An arginine on a helix, with exposed hydrophobic side chains for neighbours, is the most distinctive residue of this site on V-type ATP synthase subunit F from Bacillota. The starting antibody Fv met that helix with its heavy chain and a glutamate-rich patch with its light chain.

Target: MKSYCLCEKIETLTAMRLGGVEGELVHSSEEVIETIEALLADRSIGLIMISEHIYNQHKDYIMDKKLFRMDTLIIQIPEPEGLKDKAYIMNYIKHSIGIKL

Starting Fv: VH: QVQLQQSGPRLVRPSQTLSLTCAISGDSVSSSEIFWSWIRQSPSRGLEWLGRTYLHIYTANDYAVSVKSRITVNPDTSRNQFTLQLNSVTPEDTALYYCARKNTDPDAEGGWAFDYWGQGTLVTVSS VL: QSALTQPASVSGSPGQSITISCTGTSSGVVLANRVNWYQQHPDKAPKVLLYEVSKRPSGVSSRFSGSKSGNTASLTISGLQAEDQADYHCSSKALWNEAVFGGGTKLTVL

Predicted structure:
């Protein structure tokens, strides 16, 4: 099962890809919703990681999807300004949810 | 004004490496929020995105799944250019190759589009 | 097979309006606000015609307009002129690919 991340900053995307997690940049609400729908339709993806700013803006939509799609985990991740430590986000995920990526 | 000038050989033999260069004027290969990209065009597949480089704090490259095992895109700040290397070419790699710029600033005019293109280089892969 | 489906050709007479469609062909294609249109004349590089579905860069005539409904984007050219004869390409994003393109539409002005 693969993981996929949605984020707003290239530094976050770069850090995730160095940790073996594919992803993309998203900025508009329409883009976020349509991308999540596409990810949920992809049976190879078991974990969707969404940066906290995007996650909070779509909280009701994401909660609704979590209720109907129990085979795909959706979590939020941090997106700090000026990210220098490439391992920061991956360590956050490991310690926060106990999932090995 | 941004201009992209391509150079490189037009004939490459099968199993060899295709190498092209895109020289940038009016912008910097290290500009923030700018993706420097390679796109090719063939009658059978149309326009096909191959990959890009982004160089600001770190080099952040991305490649199309179809060529990811064979492709490298490298920035060169000293010459203000970027290159394409495509290894182990076959006749199916025959195409018109373009370099292009993509501005990823969501507030920019032309954002998310390839707003400047090189002149194109027709590369033939044949014995 | 292209991730975005366009008609292979379209024709119209001067002064008419024509529309070119661009439809996502797989669940991995995400149109959203990321649809762009390019005009390509023979032996020339593509040129941005529209971005973000319907926005025009400076210097593009208001005769060119764009829209999106569901999984289909449309380019409309009103007041068709001889110089509009060209190839037209749509693009969007897809999962695992930063950009995908339609197969292109050849517009002939009769």
């Amino acid at each position: 099962m693969k993981s996929y991340c949605l984020c707003e900053k290239i530094e976050t995307l770069t850090a995730m890809r160095l940790g073996g997690v594919e992803g993309e940049l998203v900025h508009s609400s329409e883009e976020v919703i349509e991308t999540i729908e596409a990810l949920l339709a992809d049976r190879s993806i078991g974990l969707i990681m969404i940066s906290e700013h995007i996650y909070n803006q779509h909280k009701d939509y994401i909660m609704d999807k979590k209720l109907f799609r129990m085979d795909t985990l959706i979590i939020q991740i941090p997106e700090p300004e000026g990210l220098k430590d490439k391992a920061y986000i991956m360590n956050y995920i490991k310690h926060s949810i106990g999932i090995k990526l | 004004q941004v201009q992209l000038q391509q150079s490189g050989p037009r004939l490459v033999r099968p199993s060899q490496t295709l190498s092209l260069t895109c020289a940038i004027s009016g912008d910097s290969v290290s500009s923030s929020e700018i993706f420097w990209s390679w796109i090719r065009q063939s009658p059978s597949r149309g326009l096909e995105w191959l990959g890009r480089t982004y160089l600001h704090i770190y080099t952040a490259n991305d490649y199309a799944v179809s060529v990811k095992s064979r492709i490298t895109v490298n920035p060169d700040t000293s010459r203000n250019q970027f290159t394409l290397q495509l290894n182990s070419v076959t006749p199916e790699d025959t195409a018109l190759y373009y370099c292009a710029r993509k501005n990823t600033d969501p507030d920019a005019e032309g954002g998310w589009a390839f707003d400047y293109w090189g002149q194109g280089t027709l590369v033939t892969v044949s014995s | 097979q292209s991730a975005l489906t366009q008609p292979a050709s379209v024709s119209g007479s001067p002064g008419q309006s024509i529309t070119i469609s661009c439809t996502g062909t797989s669940s991995g294609v995400v149109l959203a606000n990321r649809v762009n249109w390019y005009q390509q004349h023979p032996d020339k590089a593509p040129k941005v015609l529209l971005y973000e579905v319907s926005k025009r860069p400076s210097g593009v005539s208001s005769r060119f307009s764009g829209s999106k409904s569901g999984n289909t984007a449309s380019l409309t050219i009103s007041g068709l002129q001889a110089e509009d004869q060209a190839d037209y390409h749509c693009s969007s994003k897809a999962l695992w690919n930063e950009a995908v393109f339609g197969g292109g539409t050849k517009l002939t002005v009769l």

All structures and outcomes here came from computation, not from experiments. Binder residues are labelled heavy or light, and unlabelled residues are the target's. Numbering runs sequentially along each chain, not by an antibody scheme. "The template" means the best design so far, initially the starting Fv.

## Design 1: light 32 and 95

In light A32→L + L95→Y, the alanine had rested against E30 and E31 with a backbone hydrogen bond to E34, and the leucine against Y4, A38 and L39. The modeled complex suggested that the pair greatly loosened binding. No reliable pose emerged, so crowding by the larger side chains was only a guess.

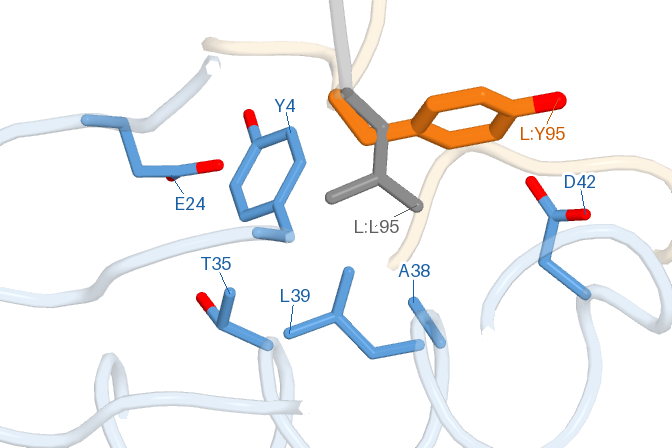
Light L95→Y overlaid on the template pose near Y4, A38 and L39, with the old side chain gray, the new one orange and target residues blue. Here and below, any dashes link polar atoms that lie close in one sampled model; the description keeps to bonds found in a majority of the models.

## Design 2: heavy 58 and 60

Heavy Y58→M + A60→L replaced a tyrosine that touched K86 and hydrogen-bonded to the K84 backbone, and an alanine that grazed T14. Predicted binding was better than the template's, and both mutations were kept. The methionine lay against L18 and K86, the leucine against T14 and R17. Fuller nonpolar coverage of the helix probably helped.

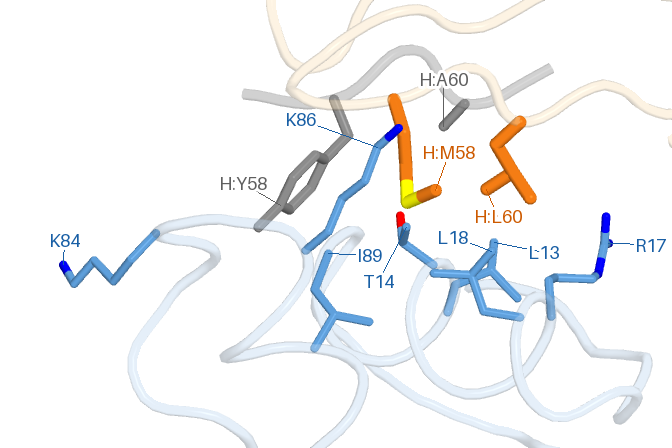
Heavy Y58→M + A60→L beside T14, R17, L18 and K86.

## Design 3: heavy 58 and 61

Before heavy M58→Q + N61→Y, the methionine contacted L18 and K86, while the asparagine hardly reached R17. Against the template, this design was predicted to lose on binding. Glutamine retained only L18, and tyrosine made a backbone hydrogen bond to R17. A polar amide may have suited the leucine surface less well.

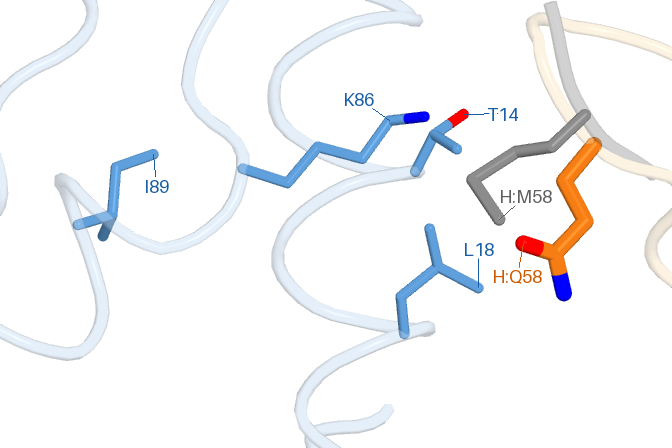
Heavy M58→Q near L18 and K86.

## Design 4: heavy 35 and 60

Heavy F35→Y + L60→M changed a phenylalanine on I10 and the leucine on T14 and R17. With these mutations, computed binding stayed about level, and the template stood. Tyrosine only brushed I10 and L13, and methionine held R17. New contacts from heavy H56 to E11 and T14 may have compensated.

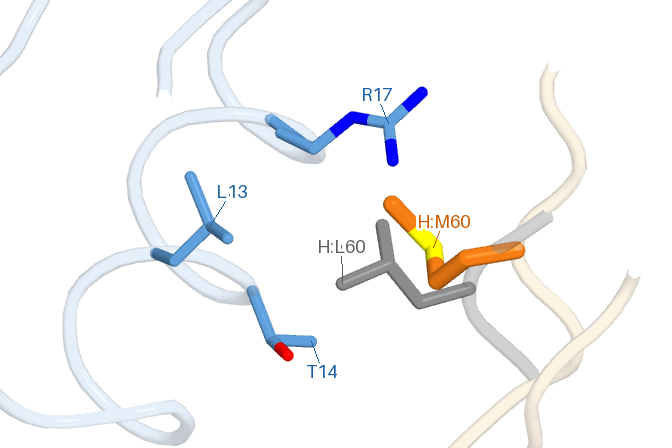
Heavy L60→M beside L13, T14 and R17.

## Design 5: heavy 52 and 60

Heavy R52→G + L60→K removed an arginine close to the like-charged R17, along with the leucine on T14 and R17. This left the predicted hold on the target far looser, with no trustworthy pose. Lysine may have brought repulsion back beside R17, or glycine may have destabilized the loop.

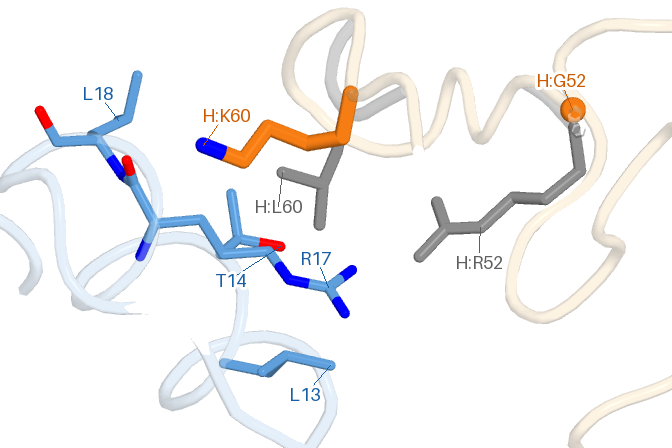
Heavy R52→G + L60→K near T14 and R17.

## Design 6: light 27 and 32

In light S27→V + A32→N, the serine had skimmed A38, and the alanine had met E30, E31 and E34. This form was predicted to grip much less tightly. Valine found no stable partner, asparagine scarcely reached E34, and light V30 and light K93 lost contacts too. The light chain seemed to have been unsettled along the acidic helix.

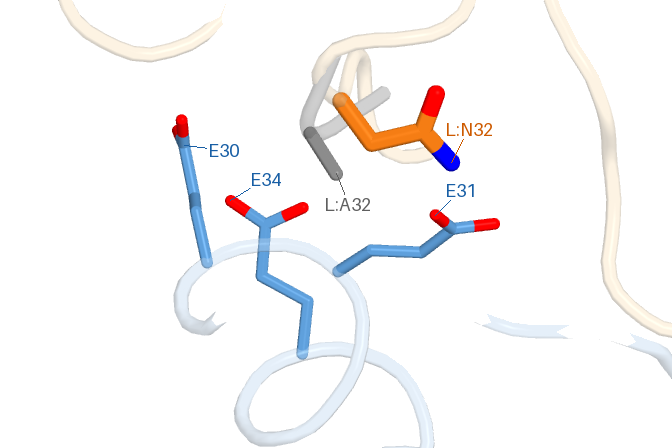
Light A32→N beside E30, E31 and E34.

## Design 7: heavy 57 and light 30

Heavy I57→E + light V30→I altered residues resting on K84 and E34, respectively. Modeling suggested essentially unchanged binding, so neither was kept. Glutamate formed a salt bridge with K86, and isoleucine covered E34 and T35. Losses elsewhere, including heavy F35 on I10, may have cancelled those gains.

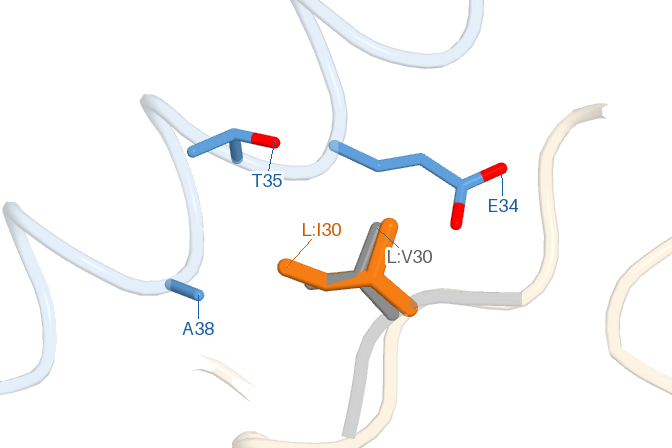
Light V30→I near E34, T35 and A38.

## Design 8: heavy 57 and 60

Heavy I57→Y + L60→E replaced the isoleucine on K84 and the leucine on T14 and R17. Computed binding was worse than the template's. Tyrosine leaned on L83, while glutamate touched T14 without pairing with R17. The design plausibly paid to strip water from a charge and got no salt bridge in return.

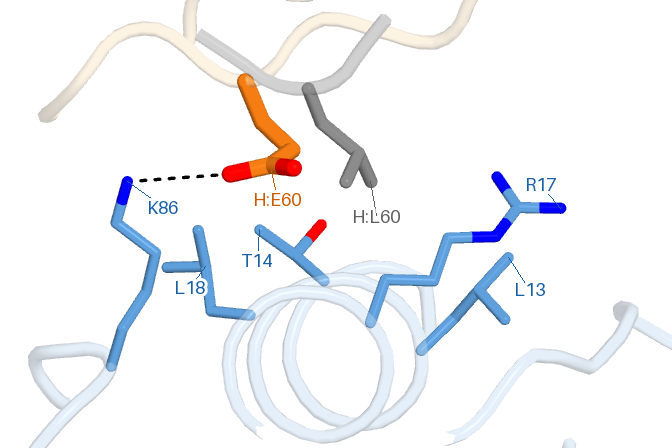
Heavy L60→E near T14, R17 and L18.

## Design 9: heavy 61 and light 31

Heavy N61→M + light L31→Y changed residues in marginal contact with R17 and E34, respectively. The prediction was a large loss against the template. Methionine made a backbone hydrogen bond to R17, and tyrosine hydrogen-bonded to E24 while lying on E34 and T35. However, light V30, light A32 and light K93 all lost packing, suggesting that the ring displaced its neighbours.

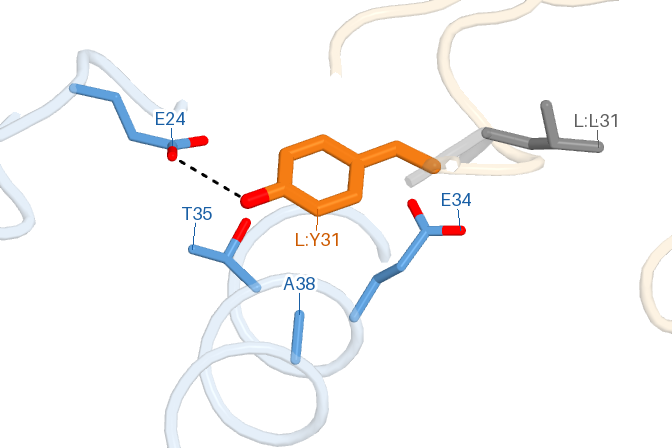
Light L31→Y among E24, E34 and T35.

## Design 10: heavy 54 and light 96

In heavy Y54→P + light W96→L, the tyrosine had covered I10. The tryptophan had touched K2, Y4, E22 and I45 and hydrogen-bonded to D42. With both replaced, predicted binding fell sharply, and the pose was uncertain. Proline could have distorted CDR-H2, and leucine lacked both the tryptophan's broad face and its side-chain hydrogen bond donor.

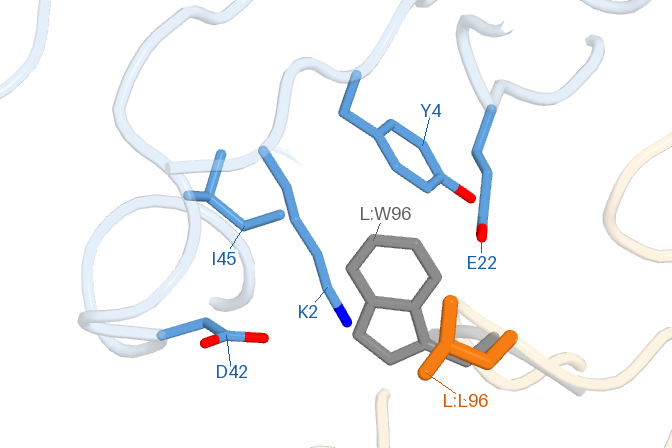
Light W96→L near Y4, D42 and I45.

## Design 11: heavy 58 and 112

Heavy M58→Y + W112→L exchanged the methionine on L18 and K86 and a tryptophan on L25 and H27. The pair left the modeled hold tighter, and this design became the template. The restored tyrosine now contacted T14, L18, L83 and I89, whereas leucine merely grazed H27. The ring's more hydrophobic setting was a plausible cause, though neither mutation was tested alone.

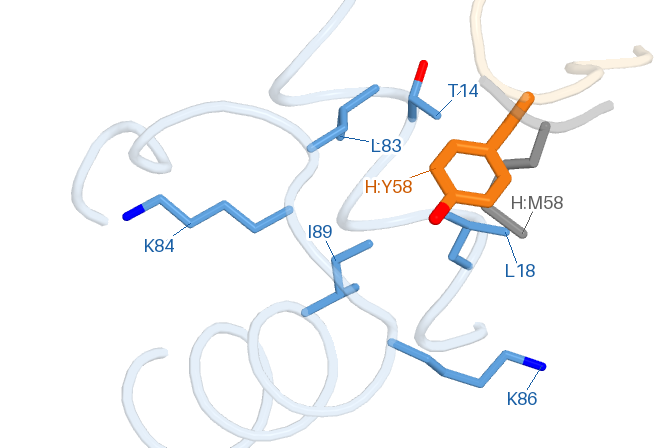
Heavy M58→Y among T14, L18, L83 and I89.

## Design 12: heavy 54 and light 30

Heavy Y54→D + light V30→I changed the tyrosine on I10 and the valine on E34. This form gripped far less tightly in the model. Isoleucine kept E34, but aspartate made no lasting contact, and heavy Y58 lost T14 and L83. Since the same isoleucine was tolerated in design 7, the charge facing hydrophobic I10 was the likelier culprit.

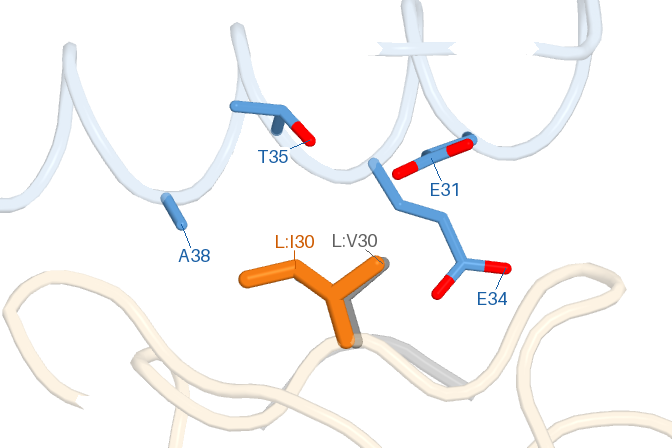
Light V30→I beside E31, E34 and T35.

## Design 13: heavy 35 and 60

Going into heavy F35→Y + L60→T, the phenylalanine touched I10 and L25, and the leucine I10, L13 and R17. The modeled complex suggested no real change in binding, and the template stayed. Tyrosine kept I10, and threonine met T14, R17 and L18, so a smaller uncharged side chain apparently sufficed.

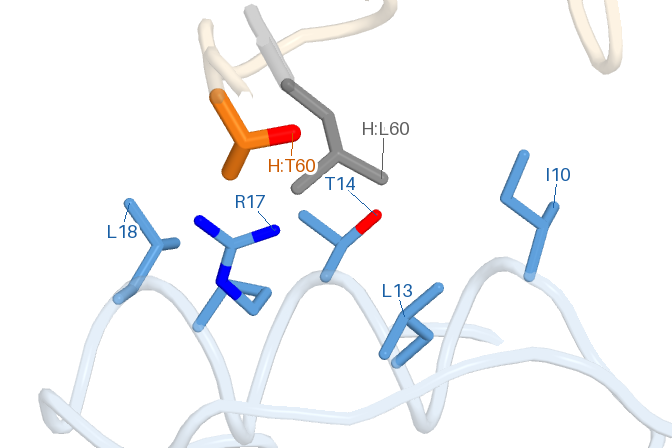
Heavy L60→T beside T14, R17 and L18.

## Design 14: light 32 and 34

Light A32→Y + R34→N replaced the alanine against E30, E31 and E34 and an arginine salt-bridged to E31. Predicted binding was on par with the template, which was retained. Asparagine hardly reached E31, but the tyrosine and light N33 made backbone hydrogen bonds to E30, perhaps offsetting the lost bridge.

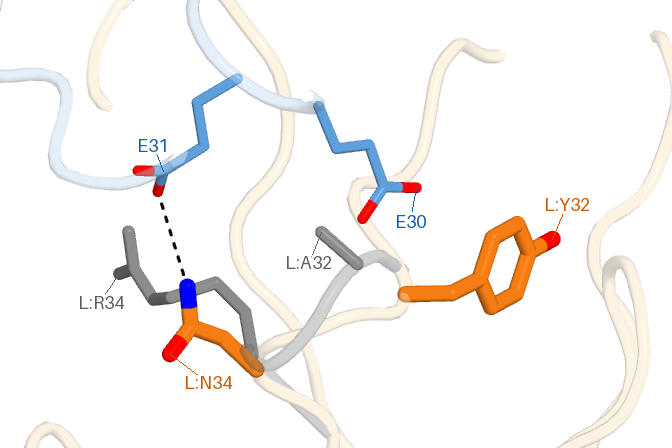
Light A32→Y + R34→N near E30 and E31, with the template overlaid on the new pose.

## Design 15: light 30 and 31

In light V30→Y + L31→I, both old residues had touched E34, the leucine only faintly. This design was computed to lose to the template. Tyrosine reached E31 and E34, while isoleucine had no consistent contact. Light A32 lost its E31 packing and its backbone bond to E34, possibly because the loop shifted.

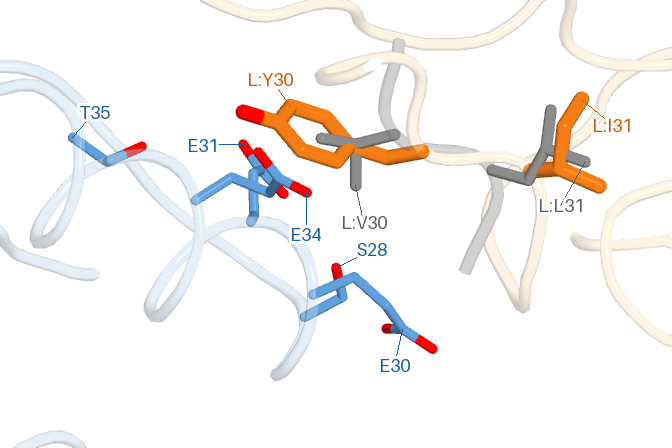
Light V30→Y + L31→I near E31 and E34, with the template overlaid on the new pose.

## Design 16: heavy 54 and 112

Heavy Y54→L + L112→V changed the tyrosine on I10 and the leucine skimming H27. Expected binding stayed put, as did the template. The new leucine still covered I10, and valine had no steady partner. Nonpolar contact at heavy 54 seemed to matter more than an aromatic ring.

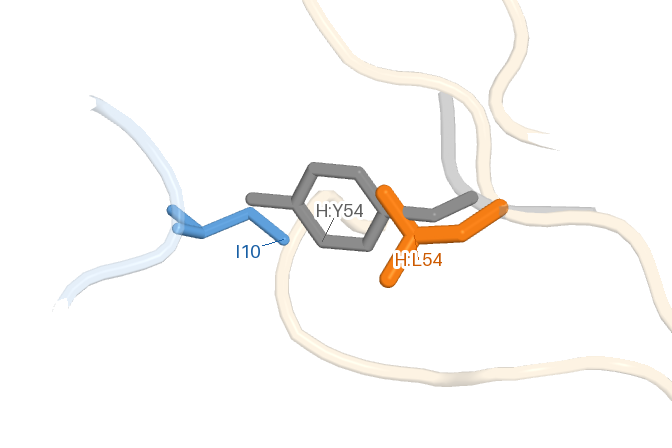
Heavy Y54→L beside I10.

## Design 17: light 34 and 93

Light R34→Y + K93→M removed the arginine paired with E31 and a lysine bridging E24 and E31. That left the predicted hold much looser, without a dependable pose. The arginine had been dispensable in design 14, so losing the lysine or both charges probably hurt, although the tyrosine's bulk could have contributed.

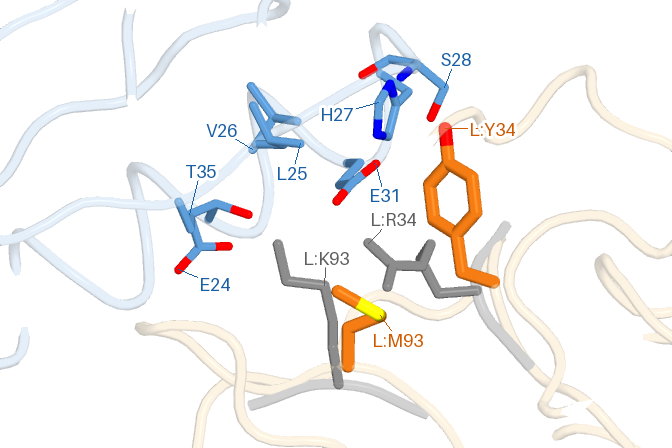
Light R34→Y + K93→M overlaid on the template pose near E24 and E31.

## Design 18: light 30 and 96

Light V30→I + W96→Y replaced the valine on E34 and the tryptophan that touched Y4, E22 and I45 and hydrogen-bonded to D42. This form was predicted to grip more tightly and became the template. Isoleucine spanned E31 and E34. Tyrosine kept Y4 and the D42 bond, adding L39 and a backbone hydrogen bond to E24. Light K93 and light N97 gained bonds to the backbones of L25 and G23, so the smaller ring may have let CDR-L3 settle against that strand.

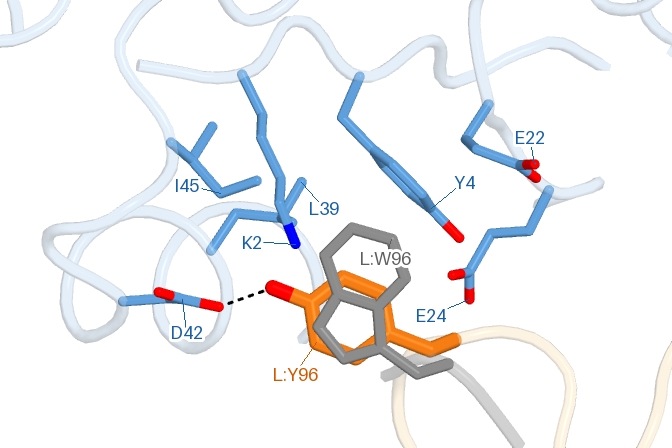
Light W96→Y among Y4, E24, L39 and D42.

## What the predictions favored

Design 18 was the best overall, with far better predicted binding than the start. It carried heavy A60→L + heavy W112→L + light V30→I + light W96→Y.

Final Fv: VH: QVQLQQSGPRLVRPSQTLSLTCAISGDSVSSSEIFWSWIRQSPSRGLEWLGRTYLHIYTLNDYAVSVKSRITVNPDTSRNQFTLQLNSVTPEDTALYYCARKNTDPDAEGGLAFDYWGQGTLVTVSS VL: QSALTQPASVSGSPGQSITISCTGTSSGVILANRVNWYQQHPDKAPKVLLYEVSKRPSGVSSRFSGSKSGNTASLTISGLQAEDQADYHCSSKALYNEAVFGGGTKLTVL

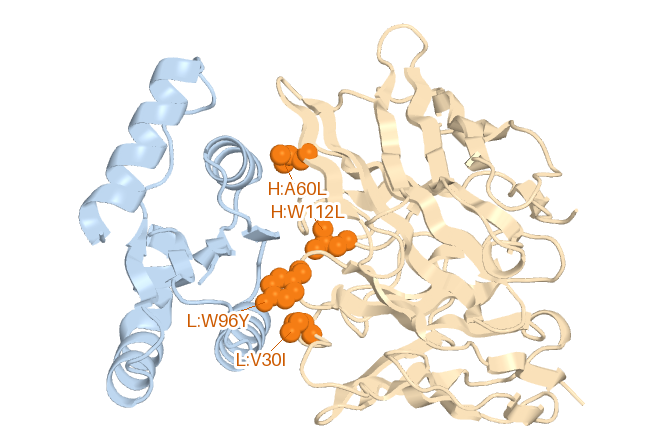
The final complex, with the target pale blue, the binder pale orange and side chains that differ from the start as orange spheres.

Around the R17 helix, the predictions favored uncharged packing: tyrosine or leucine at heavy 54 over I10, tyrosine at heavy 58 against L18 and I89, and leucine or threonine at heavy 60, where methionine was also tolerated. Heavy D62 supplied the salt bridge to R17, and heavy 112 did not need a large ring.

On the acidic side, they favored light K93 between E24 and E31, a branched aliphatic residue at light 30, and leucine at light 95 against A38 and L39. Light 96 did best with an aromatic side chain able to hydrogen-bond to D42.

Because mutations came in pairs, individual assignments remained inferences. The changes to avoid appeared to be charges at heavy 54 or 60, removal of both positive residues facing E31, and CDR-L1 substitutions that cost neighbouring residues their contacts.